The target is a winged helix-turn-helix domain-containing protein from Moraxella, and the sequence used here may be a single domain of it. The site lies mostly on the helix near its N-terminus, with contributions from nearby loops and the C-terminal region.

Target sequence: MNTLDSYKALILAYLKTGATLEPMTALNLWGCWSLSQRITELKQDGYPIQSRMTTAPSGKRHAIYWIEPSDITKLTGVMA

Starting binder, a 118-residue nanobody (VHH): EVQLQESGGGLVQAGGSLRLSCAASGSLSSYDVFGWYRQAPGKQREVVAVITTGGPPQYVDSVKGRFTISRDNAKNTVYLQMNSLKPEDTAVYYCNVSSLYDVSLNEWGKGTLVTVSS

Co-folded model of the target and the binder:
Amino acid sequence: MNTLDSYKALILAYLKTGATLEPMTALNLWGCWSLSQRITELKQDGYPIQSRMTTAPSGKRHAIYWIEPSDITKLTGVMA
Amino acid sequence: EVQLQESGGGLVQAGGSLRLSCAASGSLSSYDVFGWYRQAPGKQREVVAVITTGGPPQYVDSVKGRFTISRDNAKNTVYLQMNSLKPEDTAVYYCNVSSLYDVSLNEWGKGTLVTVSS
Repeated sequence: MNTLDSYKALILAYLKTGATLEPMTALNLWGCWSLSQRITELKQDGYPIQSRMTTAPSGKRHAIYWIEPSDITKLTGVMA
Repeated sequence: EVQLQESGGGLVQAGGSLRLSCAASGSLSSYDVFGWYRQAPGKQREVVAVITTGGPPQYVDSVKGRFTISRDNAKNTVYLQMNSLKPEDTAVYYCNVSSLYDVSLNEWGKGTLVTVSS
């Protein structure tokens, strides 16, 4: 099994909840050090993932990722 | 397009067990990511368990060791075995089938309510 595909599946499942995802969250939850690369791959596969730069309490800047509510509705079908 | 129907929810006392089933209306052979999610009243939906074709299951820490996701390909069904249930497991449980490679393949069930009383 491809470990990177496993990370992509977990990242996608997380984003489908409507939650925002940060690199530290991916590391803590799954040991995934490569969130931005996995996000790039998911976007290339057609997933409408958005990103924004933010500043952590430590002062370090990093991206946060999400899928817009309207796109979540499309991905969740009739559940919206 | 397949339709999904969850079953097996209900009221159970803390420490009890339930087995959720997610039956598909047709073949799941085009899908490669299978998951269970839950949403408690007034809260955001959260992932519970995920399994891919040919890969080991993955769980959120709060259910690890208590819940088991599995599939029966012949029956086009996804399962969630829930043991040692706690009041904080109370939620509507949804199954999802999707594909890493085709965003148009993404189907959700209608949900089944699980209530765990203390």

All structures and binding outcomes described here are computational predictions, and none comes from an assay. Residues are numbered sequentially along each chain rather than by an antibody scheme.

The nanobody begins by contacting the target through all three CDR loops and its framework residues Y37, Q44 and W108. Each round mutates the best design so far, called the parent, and compares the variant with it.

## Round 1: V50→M and D102→W

In CDR2, V50 rests against target L10, while D102 in CDR3 only grazes target Y47. Relative to the parent, the pair is predicted to give an equivalent binder, and neither mutation is kept.

M50 reaches target A9 as well as L10, but W102 finds no lasting partner. Binder Y37 gains contact with target K16, while binder N106 loses a hydrogen bond to the backbone of target L75 and binder W108 leaves target T76. These gains and losses may cancel.

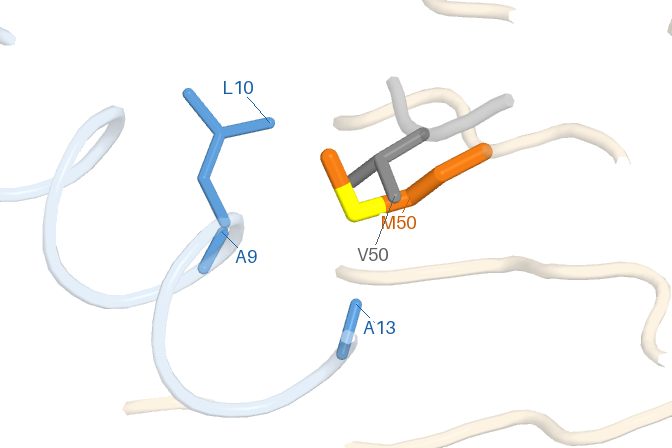
V50→M near target A9, L10 and A13, with the old side chain in gray, the new one in orange and target residues in blue. In every panel, a dashed line is a polar contact in that particular model; the text follows the consensus of the predictions, so the two can differ.

## Round 2: P56→L and Y101→F

P56 in CDR2 has no stable contact, and Y101 in CDR3 hydrogen-bonds to target D5. For this variant, we'd expect binding on par with the parent's, so the parent stays.

L56 just brushes target S6. F101 lacks the hydroxyl needed for the bond and only skims target M1, D5, K8 and D45. Either that bond is worth little here or the leucine compensates.

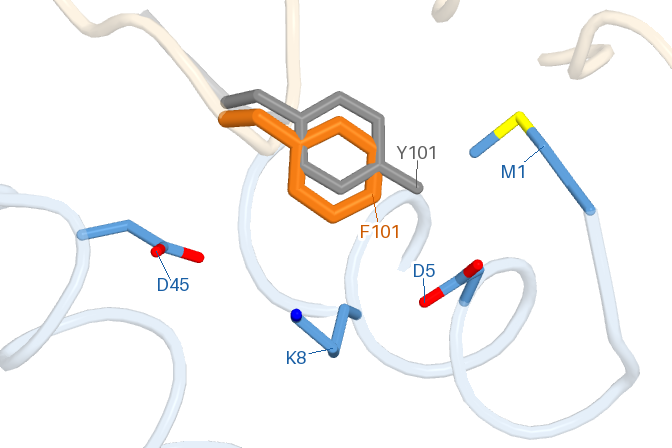
Y101→F beside target M1, D5, K8 and D45.

## Round 3: L100→F and V103→Q

Both positions are in CDR3, where L100 lies against target D5, K8 and A9, and V103 against target Y47. In this model, the mutations appear to leave the nanobody worse at binding, and they are dropped.

The variant cannot be placed reliably on the target. Phenylalanine may crowd the helix, or polar glutamine may suit the tyrosine ring poorly, but the two effects cannot be separated.

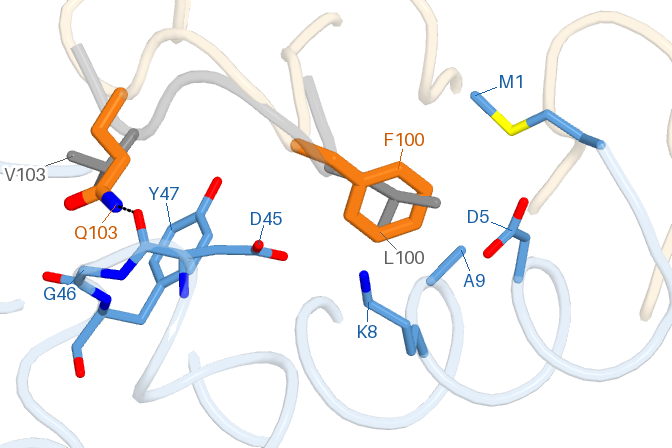
L100→F and V103→Q, with target residues including D5, K8, A9 and Y47.

## Round 4: V33→T and N106→D

V33 in CDR1 sits against target A9. N106 in CDR3 hydrogen-bonds to target K16 and to the backbone of target L75, a residue it also leans on. The pair is predicted to boost binding, and this variant becomes the parent.

D106 forms a salt bridge with target K16, while T33 keeps only a light touch on target A9. The contacts from position 106 to target L75 go, as does a hydrogen bond from binder S98 to target K16. Pairing a negative carboxylate with the positive lysine plausibly outweighs these losses, although the threonine may also contribute.

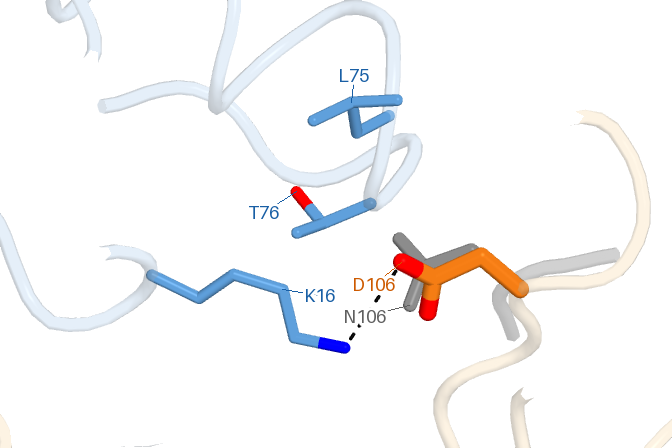
N106→D beside target K16, L75 and T76.

## Round 5: D106→Y

D106 holds the salt bridge to target K16. Relative to the parent, tyrosine here makes a poorer binder in the prediction, so aspartate stays.

No dependable binding pose emerges. The likely reason is that a bulky, neutral ring cannot replace the charge that pairs with the lysine.

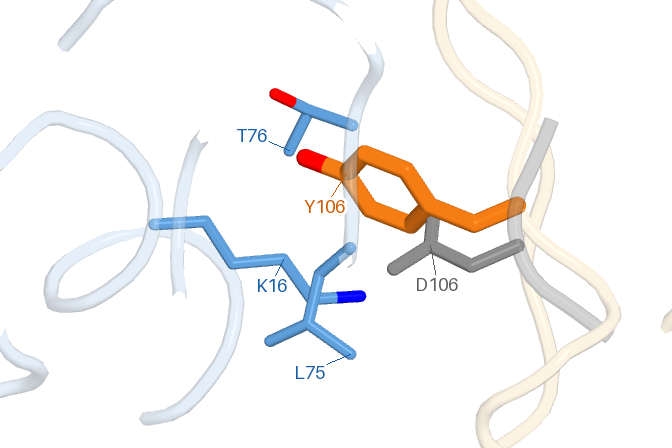
D106→Y with target K16, L75 and T76.

## Round 6: D32→F and Y101→F

D32 in CDR1 contacts target M1, and binder Y101 hydrogen-bonds to target D5. We'd expect this variant to bind more weakly than the parent, and it is set aside.

Its position on the target is uncertain, leaving no contacts to interpret. Because Y101→F seemed tolerated in round 2, suspicion falls on the large ring at position 32, though the parent and accompanying mutation differed there.

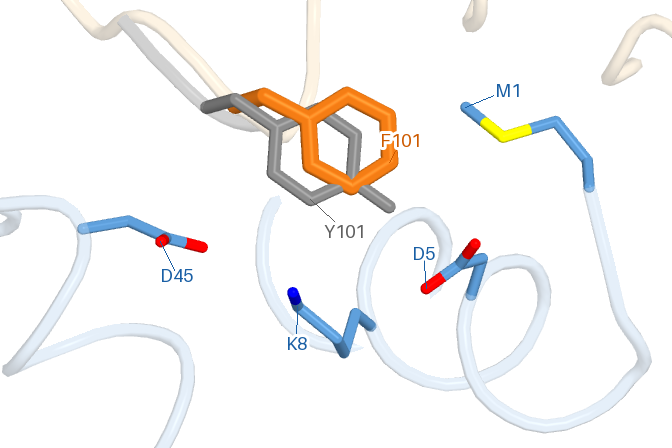
Y101→F among target M1, D5, K8 and D45.

## Round 7: V103→I

In the current parent, V103 in CDR3 lies against target G46 and Y47. In this model, isoleucine appears to leave the nanobody far better at binding, and it is carried forward.

With one extra carbon, I103 spans target Y47 and L75, probably filling the hydrophobic space between them more completely. The wider interface shifts too. Binder Y37 gains a hydrogen bond to the backbone of target A13, the backbone of binder G54 bonds to target S6, and binder Q58 meets target W30. In exchange, binder V47 and L100 lose contact with target A13 and A9, respectively, and binder S99 loses its backbone bond to target Y47.

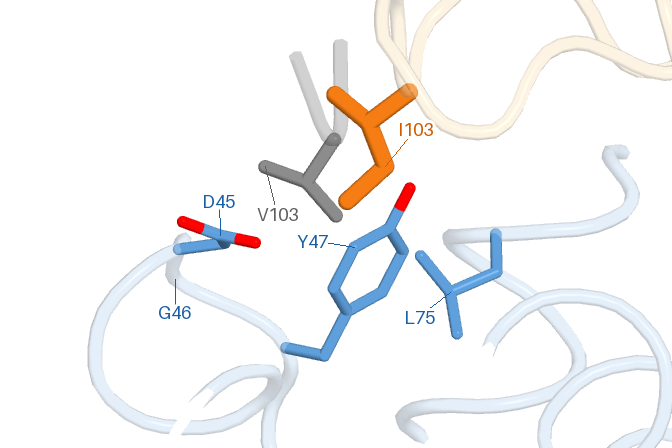
V103→I beside target D45, G46, Y47 and L75.

## Round 8: S99→G

S99 in CDR3 now makes only glancing contact with target Y47. In this binder, glycine reduces predicted binding, so serine is retained.

The G99 backbone hydrogen-bonds to target Y47, and binder Y101 gains a bond to target K8 while leaving target M1. The bond from binder G54 to target S6 disappears. The contacts alone do not explain the result, but glycine may make the loop more flexible and so more costly to hold in place.

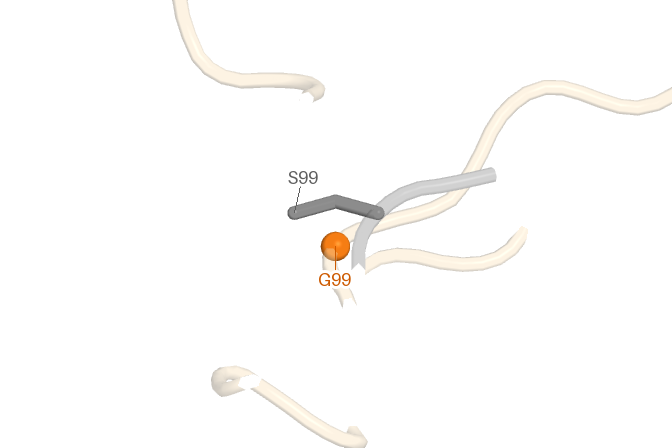
S99→G, with no target residue near enough to be drawn.

## Round 9: Q58→Y and L105→A

Q58 in CDR2 rests on target L10 and W30, whereas L105 in CDR3 has no consistent contact. Relative to the parent, the pair is computed to make a better binder, and both mutations are kept.

Y58 meets the same two residues, and A105 still has no steady partner. Binder L100 loses a backbone hydrogen bond to target Y47. An aromatic ring probably covers leucine and tryptophan better than a polar amide does, though an indirect effect of alanine on CDR3 remains possible.

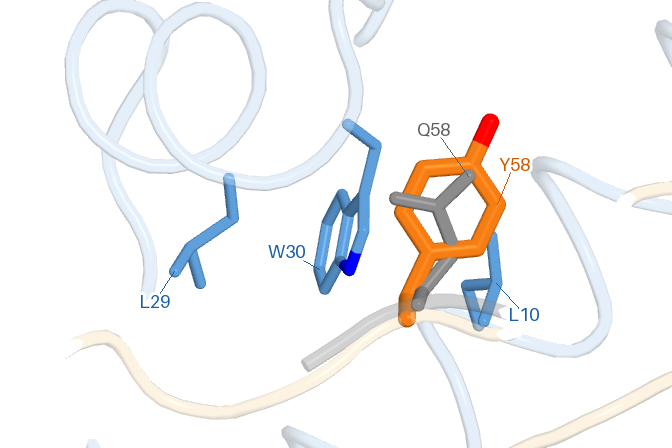
Q58→Y near target L10, L29 and W30.

## Round 10: D106→W

The parent's D106 still pairs with target K16. For the tryptophan variant, we'd expect weaker binding than the parent's, and it is not kept.

W106 lies across target K16, L75 and T76. Binder N96 gains a hydrogen bond to target K16, while binder T52 loses one to target S6. Together with round 5, this suggests that aromatic surface is a poor substitute for the salt bridge.

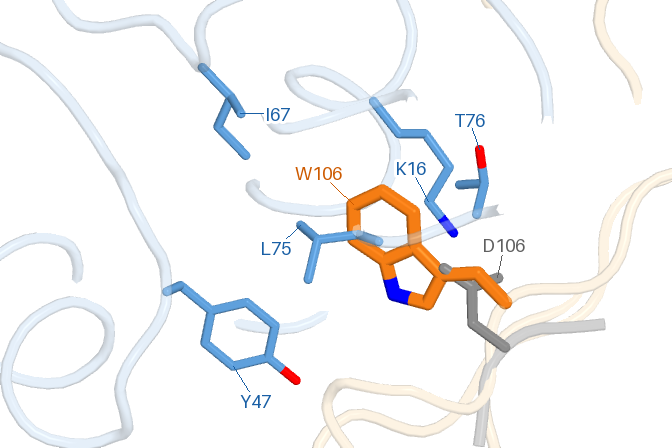
D106→W with target K16, Y47, I67, L75 and T76.

## Round 11: Y58→L and I103→P

Binder Y58 covers target L10 and W30, and binder I103 spans target Y47 and L75. In this model, the pair appears to leave the nanobody worse at binding, so the parent stands.

L58 retains only target W30, and P103 scarcely reaches target Y47. Thinner packing at both patches probably outweighs gains elsewhere, such as binder V50 meeting target A13. Proline may also strain the CDR3 backbone.

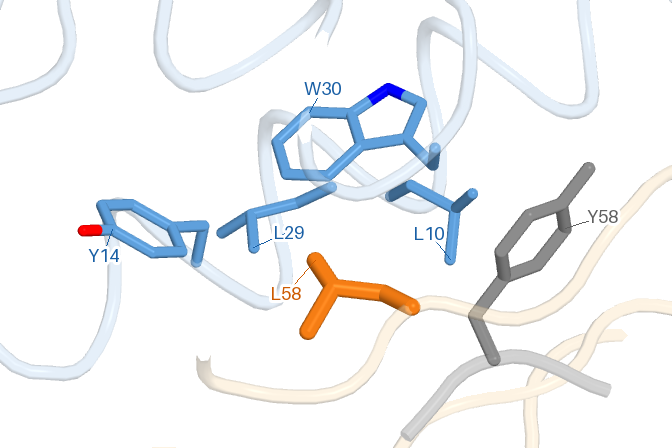
Y58→L beside target L10, Y14, L29 and W30.

## Round 12: V50→N and G54→P

In CDR2, V50 contacts target L10, and the G54 backbone hydrogen-bonds to target S6. These mutations sharply reduce predicted binding and are discarded.

The model finds no convincing arrangement for the complex. Asparagine would put a polar group against leucine, while proline restricts the backbone and removes its amide hydrogen. Either or both could be responsible.

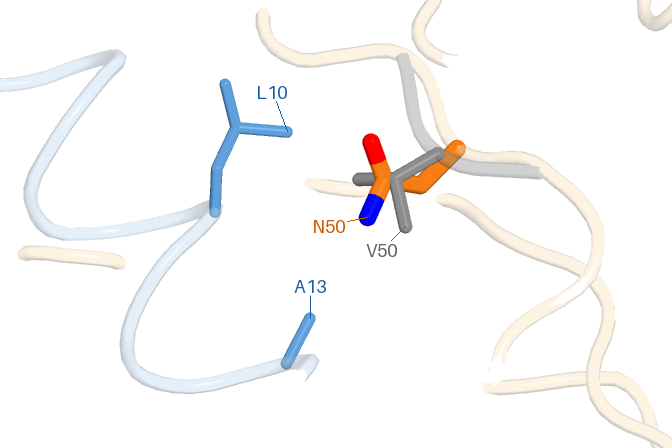
V50→N near target L10 and A13, with the variant laid onto the parent's pose.

## Round 13: V50→L and I103→Y

Binder V50 touches target L10, while binder I103 nestles against target Y47 and L75. Relative to the parent, the pair is predicted to make a far poorer binder, and neither is adopted.

L50 adds target A13 to the old contact and Y103 adds target G46, but binder Y37 loses its hydrogen bond to the backbone of target A13. The larger side chains may prop the surfaces apart even as they touch more residues. Methionine seemed tolerated at position 50 in round 1, which points tentatively to the tyrosine.

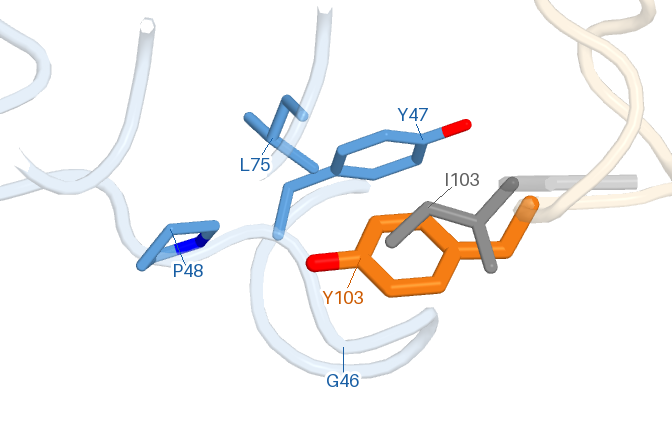
I103→Y with target G46, Y47, P48 and L75.

## Round 14: T53→S and I103→V

T53 in CDR2 grazes target M1, and I103 in CDR3 contacts target Y47 and L75. We'd expect this variant to bind more weakly than the parent, which remains in place.

S53 grazes target M1 much as before. V103 keeps target Y47 but loses L75, and binder L100 regains its backbone bond to target Y47. In light of round 7, the shorter side chain at 103 is the likelier cause.

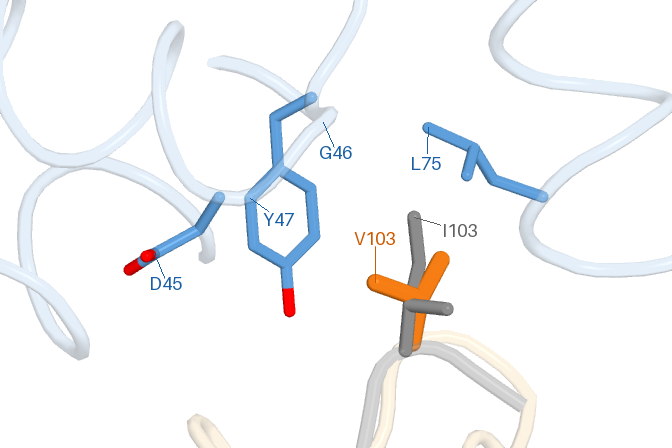
I103→V beside target D45, G46, Y47 and L75.

## Round 15: T33→R

In this parent, T33 in CDR1 sits against target A9. In the model, arginine appears to leave the nanobody far worse at binding, so threonine stays.

The variant has no reliable pose. Arginine is probably too long for a position so close to the helix, and its positive charge may be unwelcome near target K16.

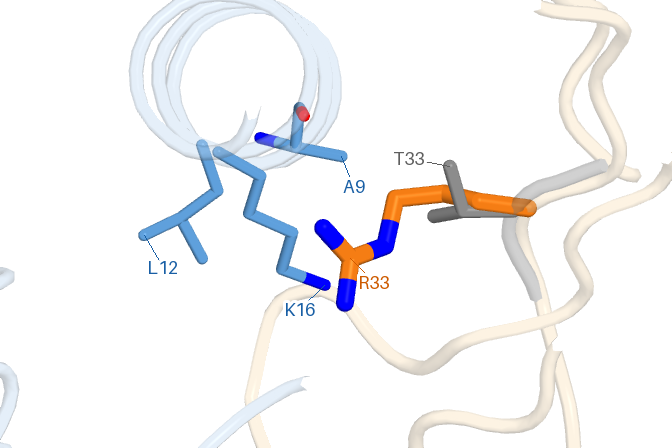
T33→R near target A9, L12 and K16, with the variant laid onto the parent's pose.

## Round 16: T52→I

T52 in CDR2 touches target M1 and hydrogen-bonds to target S6. In this binder, isoleucine reduces computed binding and is not carried forward.

I52 contacts target M1, S6 and A9 but has no hydroxyl for the bond. Binder L100 gains contact with target A9 as binder T33 loses it, and binder Y101 no longer presses against target D5. The added hydrophobic contact apparently fails to repay the lost bond and the disturbance nearby.

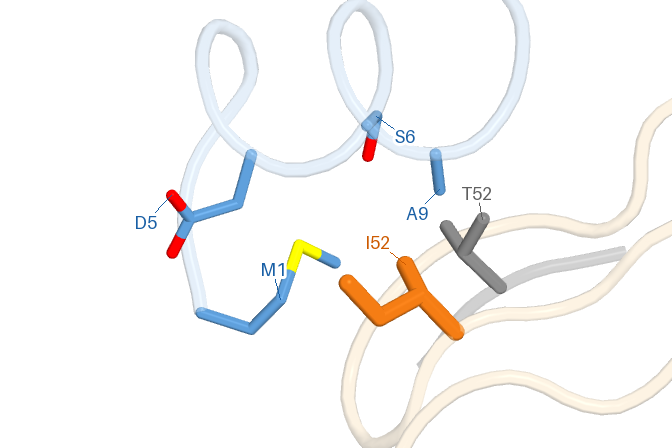
T52→I with target M1, D5, S6 and A9.

## The final design

The best design is the one made in round 9. It carries V33→T, Q58→Y, V103→I, L105→A and N106→D, has a confidently modelled interface, and is predicted to bind far better than the starting nanobody.

Final sequence: EVQLQESGGGLVQAGGSLRLSCAASGSLSSYDTFGWYRQAPGKQREVVAVITTGGPPYYVDSVKGRFTISRDNAKNTVYLQMNSLKPEDTAVYYCNVSSLYDISADEWGKGTLVTVSS

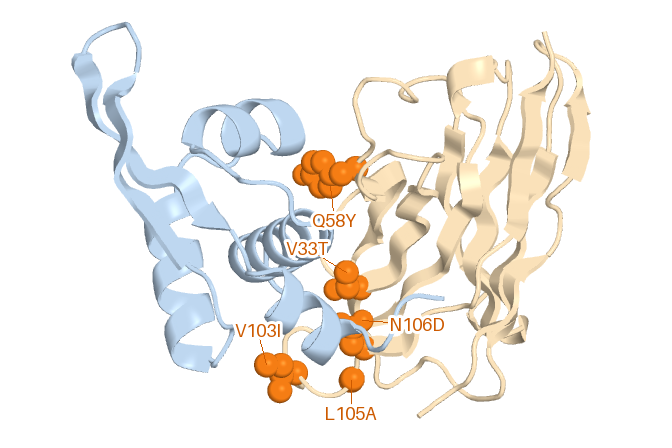
The whole final complex, with the target in pale blue, the binder in pale orange and side chains that differ from the start as orange spheres.

## What this target wants from a binder

The predictions favor closely fitted hydrophobic side chains at two patches. Isoleucine at binder position 103, spanning target Y47 and L75, has the clearest support because it gives a large predicted gain on its own. Variants with valine, glutamine, proline or tyrosine there all fare worse than their comparators, though the last three carry a second mutation. Tyrosine at 58 appears to suit target L10 and W30, but it too is only tested in combination.

The favored polar partners are aspartate at 106 for target K16 and threonine at 52 for target S6. Around them, binder T33 and V50 fit against target A9 and L10, the binder's G54 backbone bonds to target S6, and binder L100 and Y101 cover the start of the helix. Framework residues Y37, Q44, R45 and W108 complete the interface, though no round mutates them.

The predictions argue against an aromatic ring at 106, arginine at 33, isoleucine at 52 and glycine at 99. With less certainty, they discourage phenylalanine at 32 or 100, asparagine at 50 and proline at 54. Overall, they favor matching each side chain's size and charge to its patch of the target over simply adding bulk.